Researcher: How does a binder grip a site that is part exposed backbone, which needs hydrogen-bond partners, and part helical surface, where greasy and polar side chains mix? The target is a DUF4287 domain-containing protein from Actinomycetes.

Target sequence: MTSPGRGPAISYPAIEKKYGKSIDEWMKIIGTSPLTKTGELVNWLKSDHQVGHGHAMALVHRYQQEKAGA

Starting nanobody: QVQLVETGGGSVQAGDSLTLSCAASERTDNTVLLGWYRQVPGKEREPVAALFLALGDTNYADSVEGRFTISRDNAKNTMYLRMSSLKPEDTAVYYCAAGERISEDYYRYYWGQGTQVTVSS

Folding the sequences together gives this model.
């Protein structure tokens, strides 16, 4: 494994394909969660929706980005 | 492209504290996520802590929650991992990471070279 430098890429279209849900659908799912803390949301996506860690991070980031821009 | 350098690793005893630092070569508006990962030989690199730059929120692996704290000093382009109540199970090479937005639909992570943390009983 090459240690320094370029790591994995995260693609929102690839997330949609892998889990069969659009990004907008994911935003609704996160928005209806009873959890309010970012750490809990990431862990909840991983445990309750079987989303990989990098994908969960990207979904929560998109959610926060939309929330900050609203 | 951002380059990351970890420092602060070393050998300590169980119960001790240690703070890791990660210096970034440049600040860019495209950096949206910061984090720490760790790797034990023969295992996959695992997430430890993350900082979401949009709102400043954090995420921690269950195994370190309550013991580790990620933070950032914006003035120095440096992030930190404060580790307390260290356990032998925390022994690993620790990598800092930055998630860079390449487009609206595409992010890429970048890693530092790693710093060894060894916790003896």
């Amino acid at each position: 494994m090459t240690s320094p430098g370029r790591g994995p890429a995260i693609s929102y279209p690839a997330i949609e394909k892998k889990y069969g849900k659009s990004i907008d659908e994911w935003m609704k799912i996160i928005g209806t969660s009873p959890l309010t803390k970012t750490g809990e949301l990431v862990n909840w996506l991983k445990s309750d929706h079987q989303v990989g860690h990098g994908h969960a991070m990207a979904l929560v980031h998109r959610y926060q980005q939309e929330k900050a821009g609203a | 492209q951002v380059q990351l350098v970890e420092t602060g690793g070393g050998s300590v005893q169980a119960g001790d504290s240690l703070t890791l630092s990660c210096a970034a070569s440049e600040r860019t508006d495209n950096t949206v996520l910061l984090g720490w990962y760790r790797q034990v030989p023969g295992k996959e690199r695992e997430p430890v802590a993350a900082l979401f730059l949009a709102l400043g929120d954090t995420n921690y692996a269950d195994s370190v929650e309550g013991r580790f704290t990620i933070s950032r000093d914006n003035a120095k382009n440096t992030m930190y991992l404060r580790m307390s109540s260290l356990k032998p199970e925390d022994t690993a090479v620790y990598y800092c990471a930055a998630g860079e937005r390449i487009s609206e639909d595409y992010y890429r992570y970048y890693w530092g070279q790693g710093t060894q943390v060894t916790v003896s009983s």

Modeller: Every structure and outcome here is computed, and nothing is measured. Numbering runs sequentially along each chain, with no antibody scheme. Initially, the binder's CDR3 pairs with the target's strand from G7 to S11, while CDR2 lies against the helices carrying target V42 and M57. Each variant is compared with the baseline, the best design so far.

Researcher: What's the verdict on R108L in CDR3?

Modeller: Unfavourable, with much weaker predicted binding. The arginine rests against target R6, despite their like charges, and hydrogen-bonds to the backbone of target G7. Leucine's side chain cannot make that bond, which may be why the variant has no reliable pose.

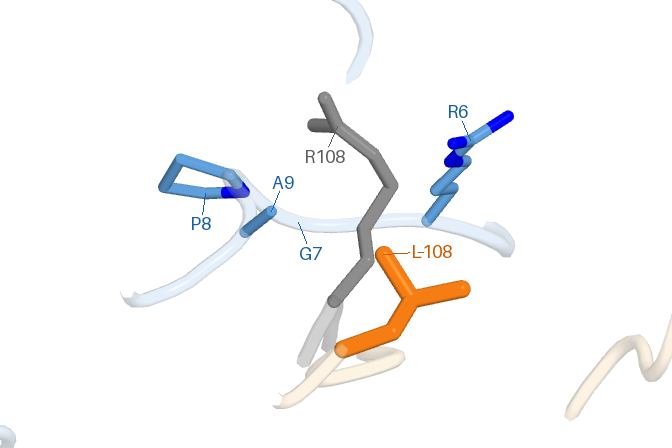
R108L, with the old side chain in gray, the new in orange, and target R6, G7, P8 and A9 in blue. Only one of the repeated predictions is pictured each time, with dashes for its possible hydrogen bonds; the text counts only contacts that most of the models share.

Researcher: Does Y109W, next door, strengthen the binder's hold?

Modeller: Yes, predicted binding strengthens, and this becomes the baseline. Tryptophan keeps the backbone bonds to target G7 and P8 and the packing on P8, but loses I10. Elsewhere, binder Y60 gains a bond to target N43 and binder R101 reaches target Y12 and H61, while some packing on target P13 and Q64 goes. The benefit may come from this wider resettling.

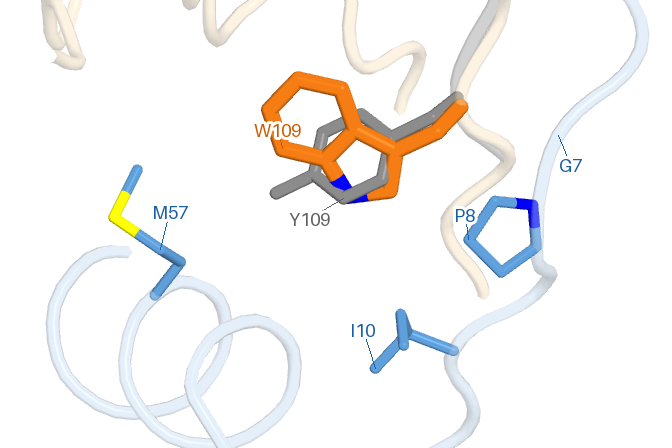
Y109W beside target G7, P8, I10 and M57.

Researcher: True or false: D105S in CDR3 changes binding very little.

Modeller: False; modelled binding improves, and serine is carried forward. Both residues pair with the backbone of target Y12 and lie against that residue. Binder F52 gains contact with target Q64, but nothing local explains the improvement.

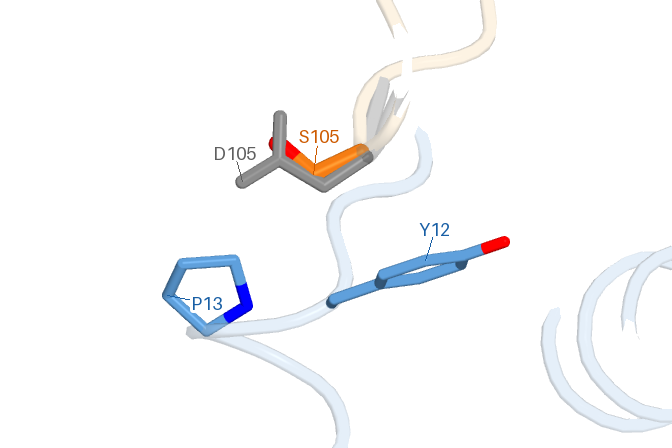
D105S with target Y12 and P13.

Researcher: How does the neighbouring Y106I fare?

Modeller: Unfavourably, with weaker binding expected. Tyrosine covers target A9 and S11, whereas isoleucine only grazes target I10 and S11. A broad ring probably suits this strand's face better than a short, branched chain.

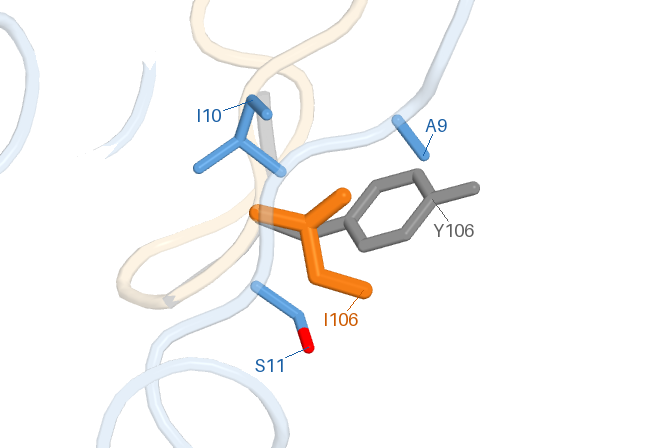
Y106I alongside target A9, I10 and S11.

Researcher: Does Y107N, also in CDR3, tighten the grip?

Modeller: No, predicted binding gets far weaker. Tyrosine pairs with the backbone of target I10, hydrogen-bonds to target Y12 and H61, and nestles among Y12, A58 and H61. Asparagine yields no dependable pose, perhaps being too short to bridge strand and helix.

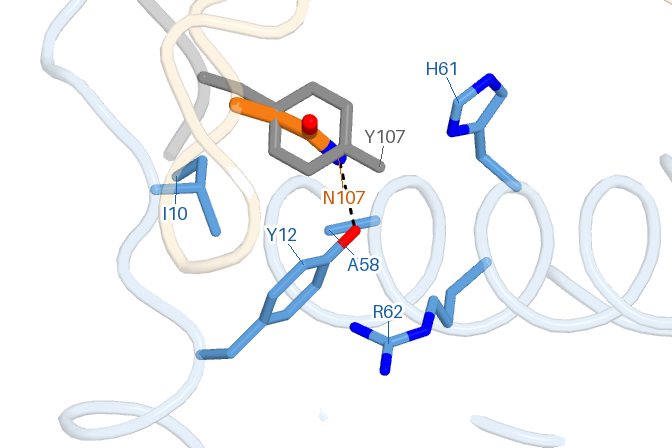
Y107N among target I10, Y12, A58 and H61.

Researcher: True or false: Y107A makes little difference.

Modeller: False; computed binding deteriorates sharply, with no convincing complex. Alanine removes both ring and hydroxyl, presumably leaving a gap between target Y12 and H61.

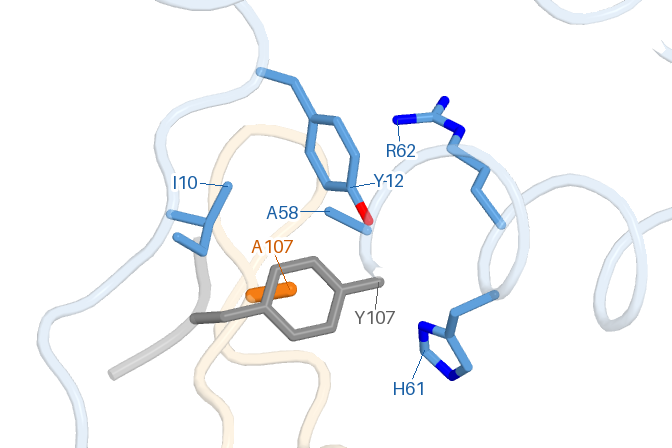
Y107A among target I10, Y12, A58 and H61.

Researcher: What's the verdict on Y110L, at the end of CDR3?

Modeller: Strongly unfavourable in the prediction. Tyrosine lies against target G5 and R6, and the leucine variant cannot be placed reliably. Aromatic faces pair well with arginine and flat peptide groups, which may be what leucine lacks.

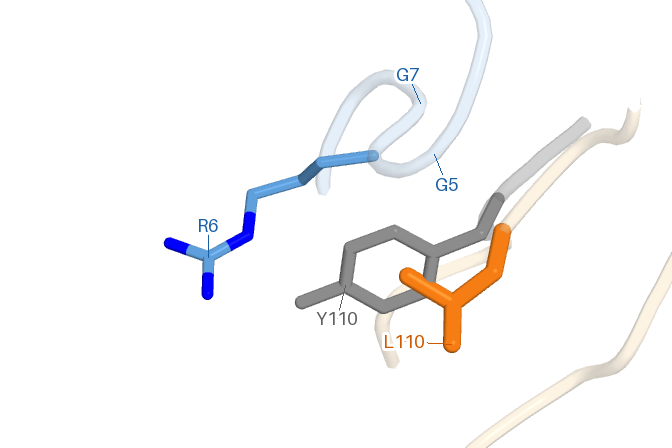
Y110L near target G5, R6 and G7.

Researcher: Does N59I in CDR2 strengthen binding?

Modeller: No, it is predicted to weaken. Asparagine hydrogen-bonds to target N43 and the backbone of target G39. Isoleucine adds packing on target T38 and M57 but forfeits those bonds, and binder T58 and Y60 lose their backbone bonds to the same helix. Extra greasy contact apparently cannot replace this polar network.

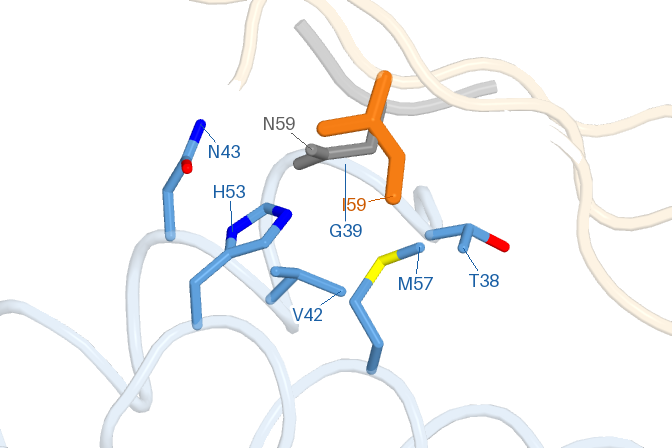
N59I with target T38, G39, V42, N43 and M57.

Researcher: True or false: Y107R leaves binding near the baseline.

Modeller: False; expected binding falls steeply, and no trustworthy pose emerges. Arginine is long and can donate hydrogen bonds, but it probably fills the ring's space poorly and may bring positive charge near target R62.

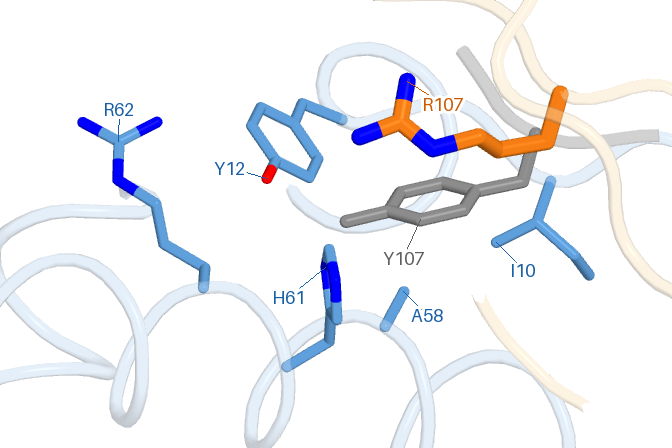
Y107R laid onto the earlier design's pose, with target Y12, A58, H61 and R62.

Researcher: How does F52L in CDR2 come out?

Modeller: Unfavourably, with far weaker modelled binding. Phenylalanine spans target T38, V42, M57, V60, H61 and Q64. The leucine variant has no clear docking arrangement, suggesting that this patch needs the ring's size and shape as well as hydrophobicity.

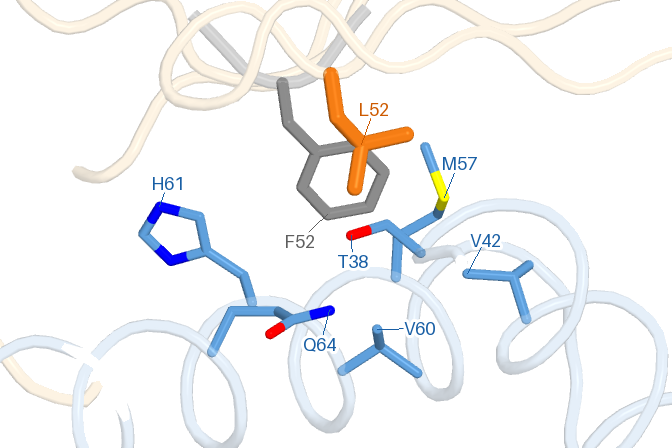
F52L amid target T38, V42, M57, V60, H61 and Q64.

Researcher: Does W109K improve the hold?

Modeller: No, predicted binding is much weaker, and the pose is uncertain. In the baseline, tryptophan rests on target P8 and M57. These nonpolar neighbours likely suit a ring better than a flexible, charged lysine.

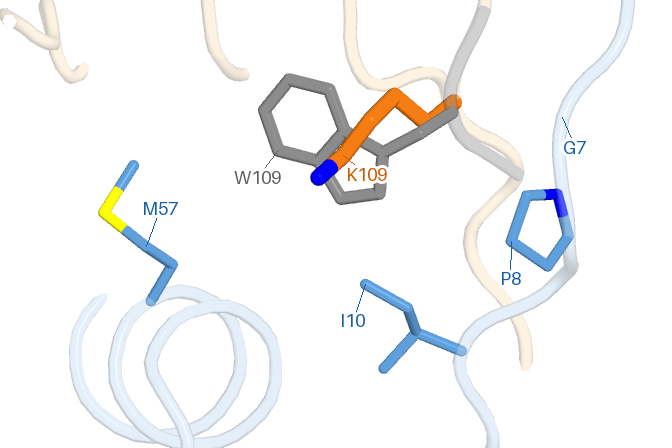
W109K beside target G7, P8, I10 and M57.

Researcher: True or false: N59D hardly alters binding.

Modeller: False; computed binding deteriorates greatly, leaving no credible pose. Aspartate keeps asparagine's shape but adds charge and loses the side-chain hydrogen-bond donor, which plausibly disrupts bonding to target G39 and N43.

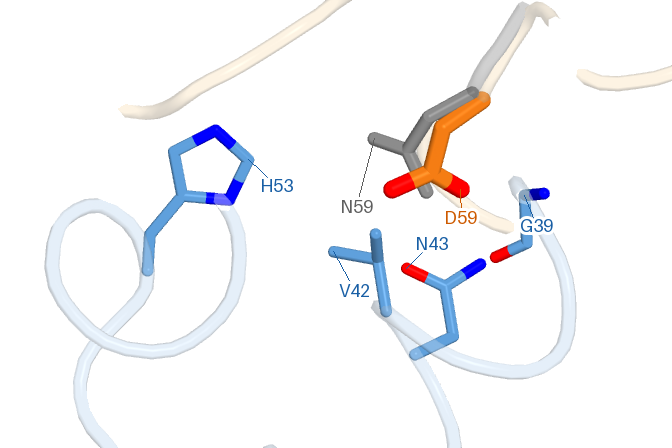
N59D laid onto the earlier design's pose, with target G39, V42, N43 and H53.

Researcher: What's the verdict on R101Q in CDR3?

Modeller: Favourable: predicted binding improves, and the substitution joins the baseline. Arginine hydrogen-bonds to target Y12 and Q65 and leans on H61, but sits close to the target's positive R62. Glutamine only brushes the first three. A neutral yet polar side chain may relieve enough repulsion to outweigh the lost contacts.

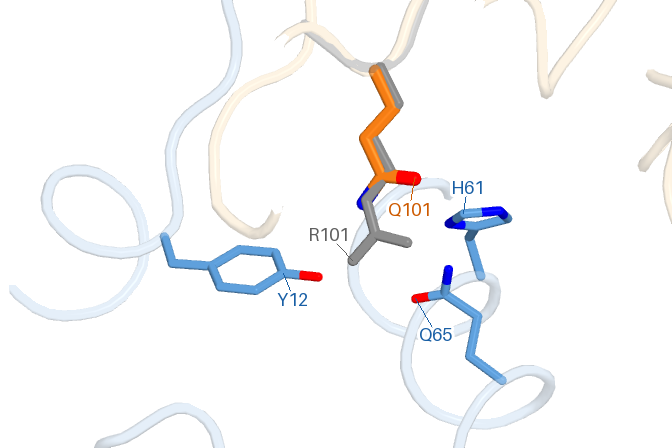
R101Q facing target Y12, H61 and Q65.

Researcher: Does L55F in CDR2 strengthen the interaction?

Modeller: No, modelled binding stays roughly where it is, so leucine remains. It skims target Q64, whereas phenylalanine reaches target A68, and binder W111 loses its packing on target G5. The new contact may be too peripheral to matter.

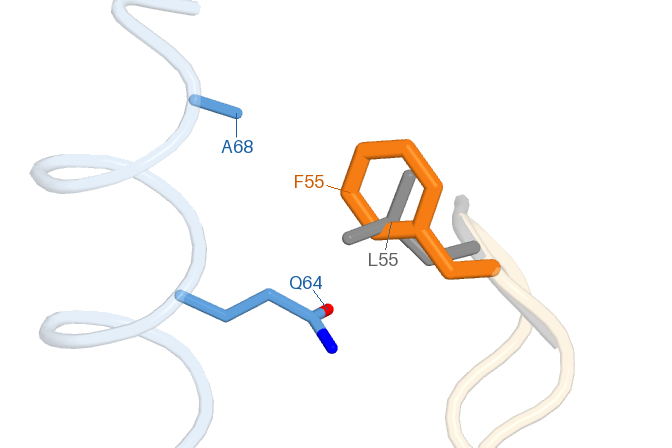
L55F near target Q64 and A68.

Researcher: True or false: Y107H has little effect.

Modeller: False; predicted binding is far poorer. Histidine keeps the backbone bond to target I10 but loses tyrosine's contacts with target Y12, A58 and H61. Its smaller ring seems unable to span that space, and minor packing shifts elsewhere do not compensate.

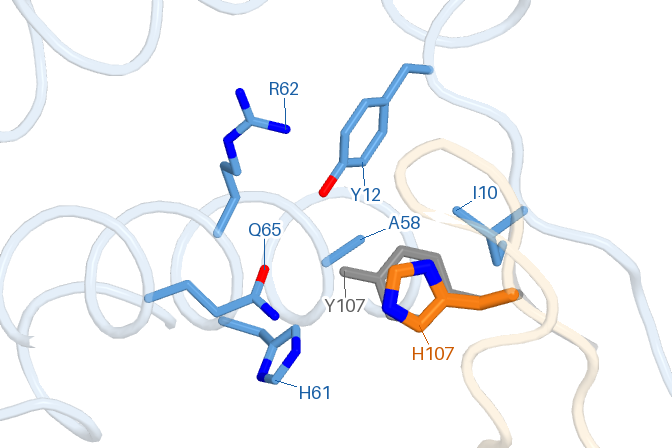
Y107H among target I10, Y12, A58 and H61.

Researcher: Where does Q101L land?

Modeller: Far below the baseline in expected binding. Leucine retains only a glancing contact with target H61. Binder E104 loses its backbone bond to target Y12 and its salt bridge to target R62, and binder W111 no longer packs against target G5. Neutrality alone therefore seems insufficient; glutamine's polarity may help position the loop.

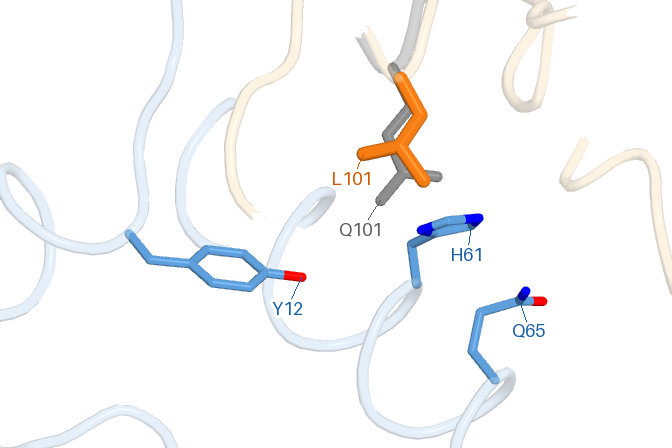
Q101L facing target Y12, H61 and Q65.

Researcher: Does S105T give a firmer hold?

Modeller: No, computed binding is about the same, and serine stays. Threonine preserves the backbone bond and packing with target Y12, although binder Y110 and W111 lose packing on target R6 and G5, respectively. The extra methyl appears merely tolerated.

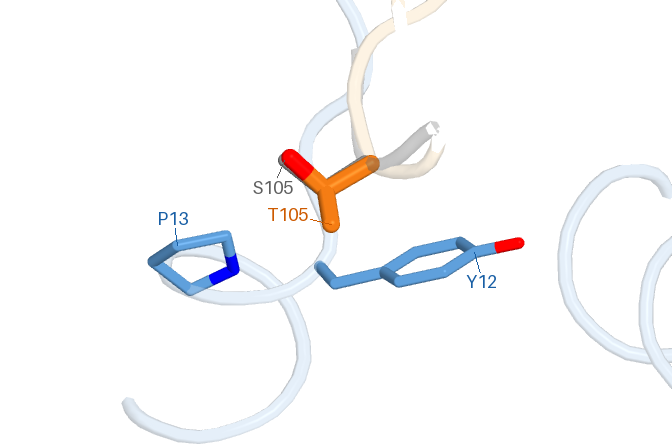
S105T with target Y12 and P13.

Researcher: True or false: Y107F changes binding very little.

Modeller: False; predicted binding drops a long way. Phenylalanine keeps the backbone pairing and lies against target I10 and A58, but the bonds and packing with target Y12 and H61 disappear. Binder T58, N59 and Y60 also lose hydrogen bonds, while binder Y37 and Q101 gain them. Since only the hydroxyl is removed, that group probably helps seat the whole binder.

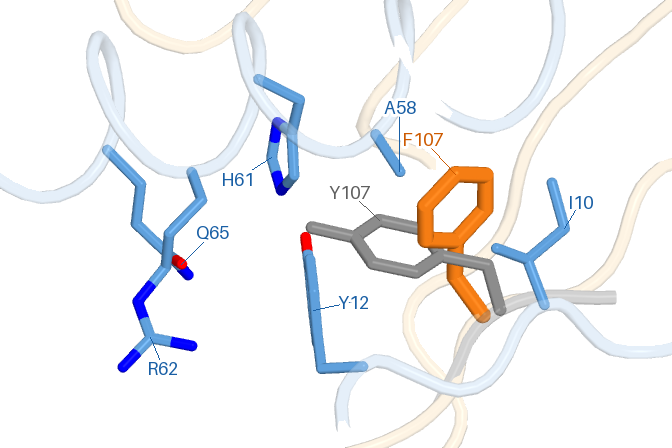
Y107F among target I10, Y12, A58 and H61.

Researcher: Which design is best overall?

Modeller: Y109W/D105S/R101Q, which has a confidently modelled interface and is predicted to bind far better than the start.

Its sequence: QVQLVETGGGSVQAGDSLTLSCAASERTDNTVLLGWYRQVPGKEREPVAALFLALGDTNYADSVEGRFTISRDNAKNTMYLRMSSLKPEDTAVYYCAAGEQISESYYRWYWGQGTQVTVSS

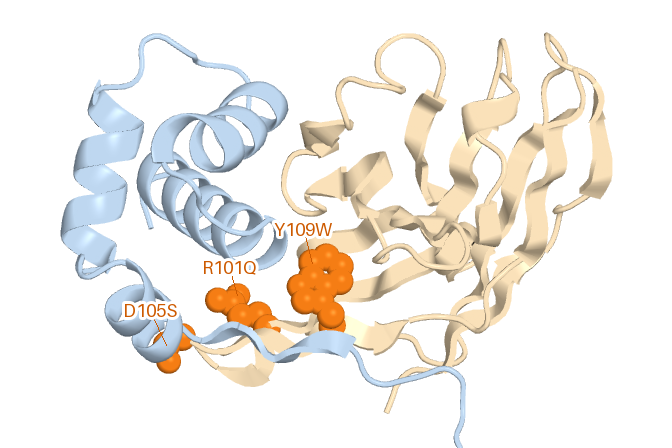
The whole final complex, with the target pale blue, the binder pale orange and the Y109W/D105S/R101Q side chains as orange spheres.

Researcher: What does this target want from a binder?

Modeller: The predictions favour backbone pairing along the target from G5 to Y12, supplied by binder S105, Y107, W109 and W111. They favour aromatic side chains along that stretch: tyrosine at binder positions 106 and 110, tryptophan at 109, and especially tyrosine at 107, whose ring and hydroxyl engage target Y12 and H61. Against the helices, they favour binder F52 on the hydrophobic patch and the neutral amide of binder N59 beside target G39 and N43.

Elsewhere in the binder, they prefer serine or threonine at 105, neutral but polar glutamine at 101, and arginine over leucine at 108, so a nearby like charge is not reason enough to replace a residue. They argue against trading the interface rings for aliphatic chains, putting the tested charges at 59, 107 or 109, and giving up hydrogen bonds for extra hydrophobic contact.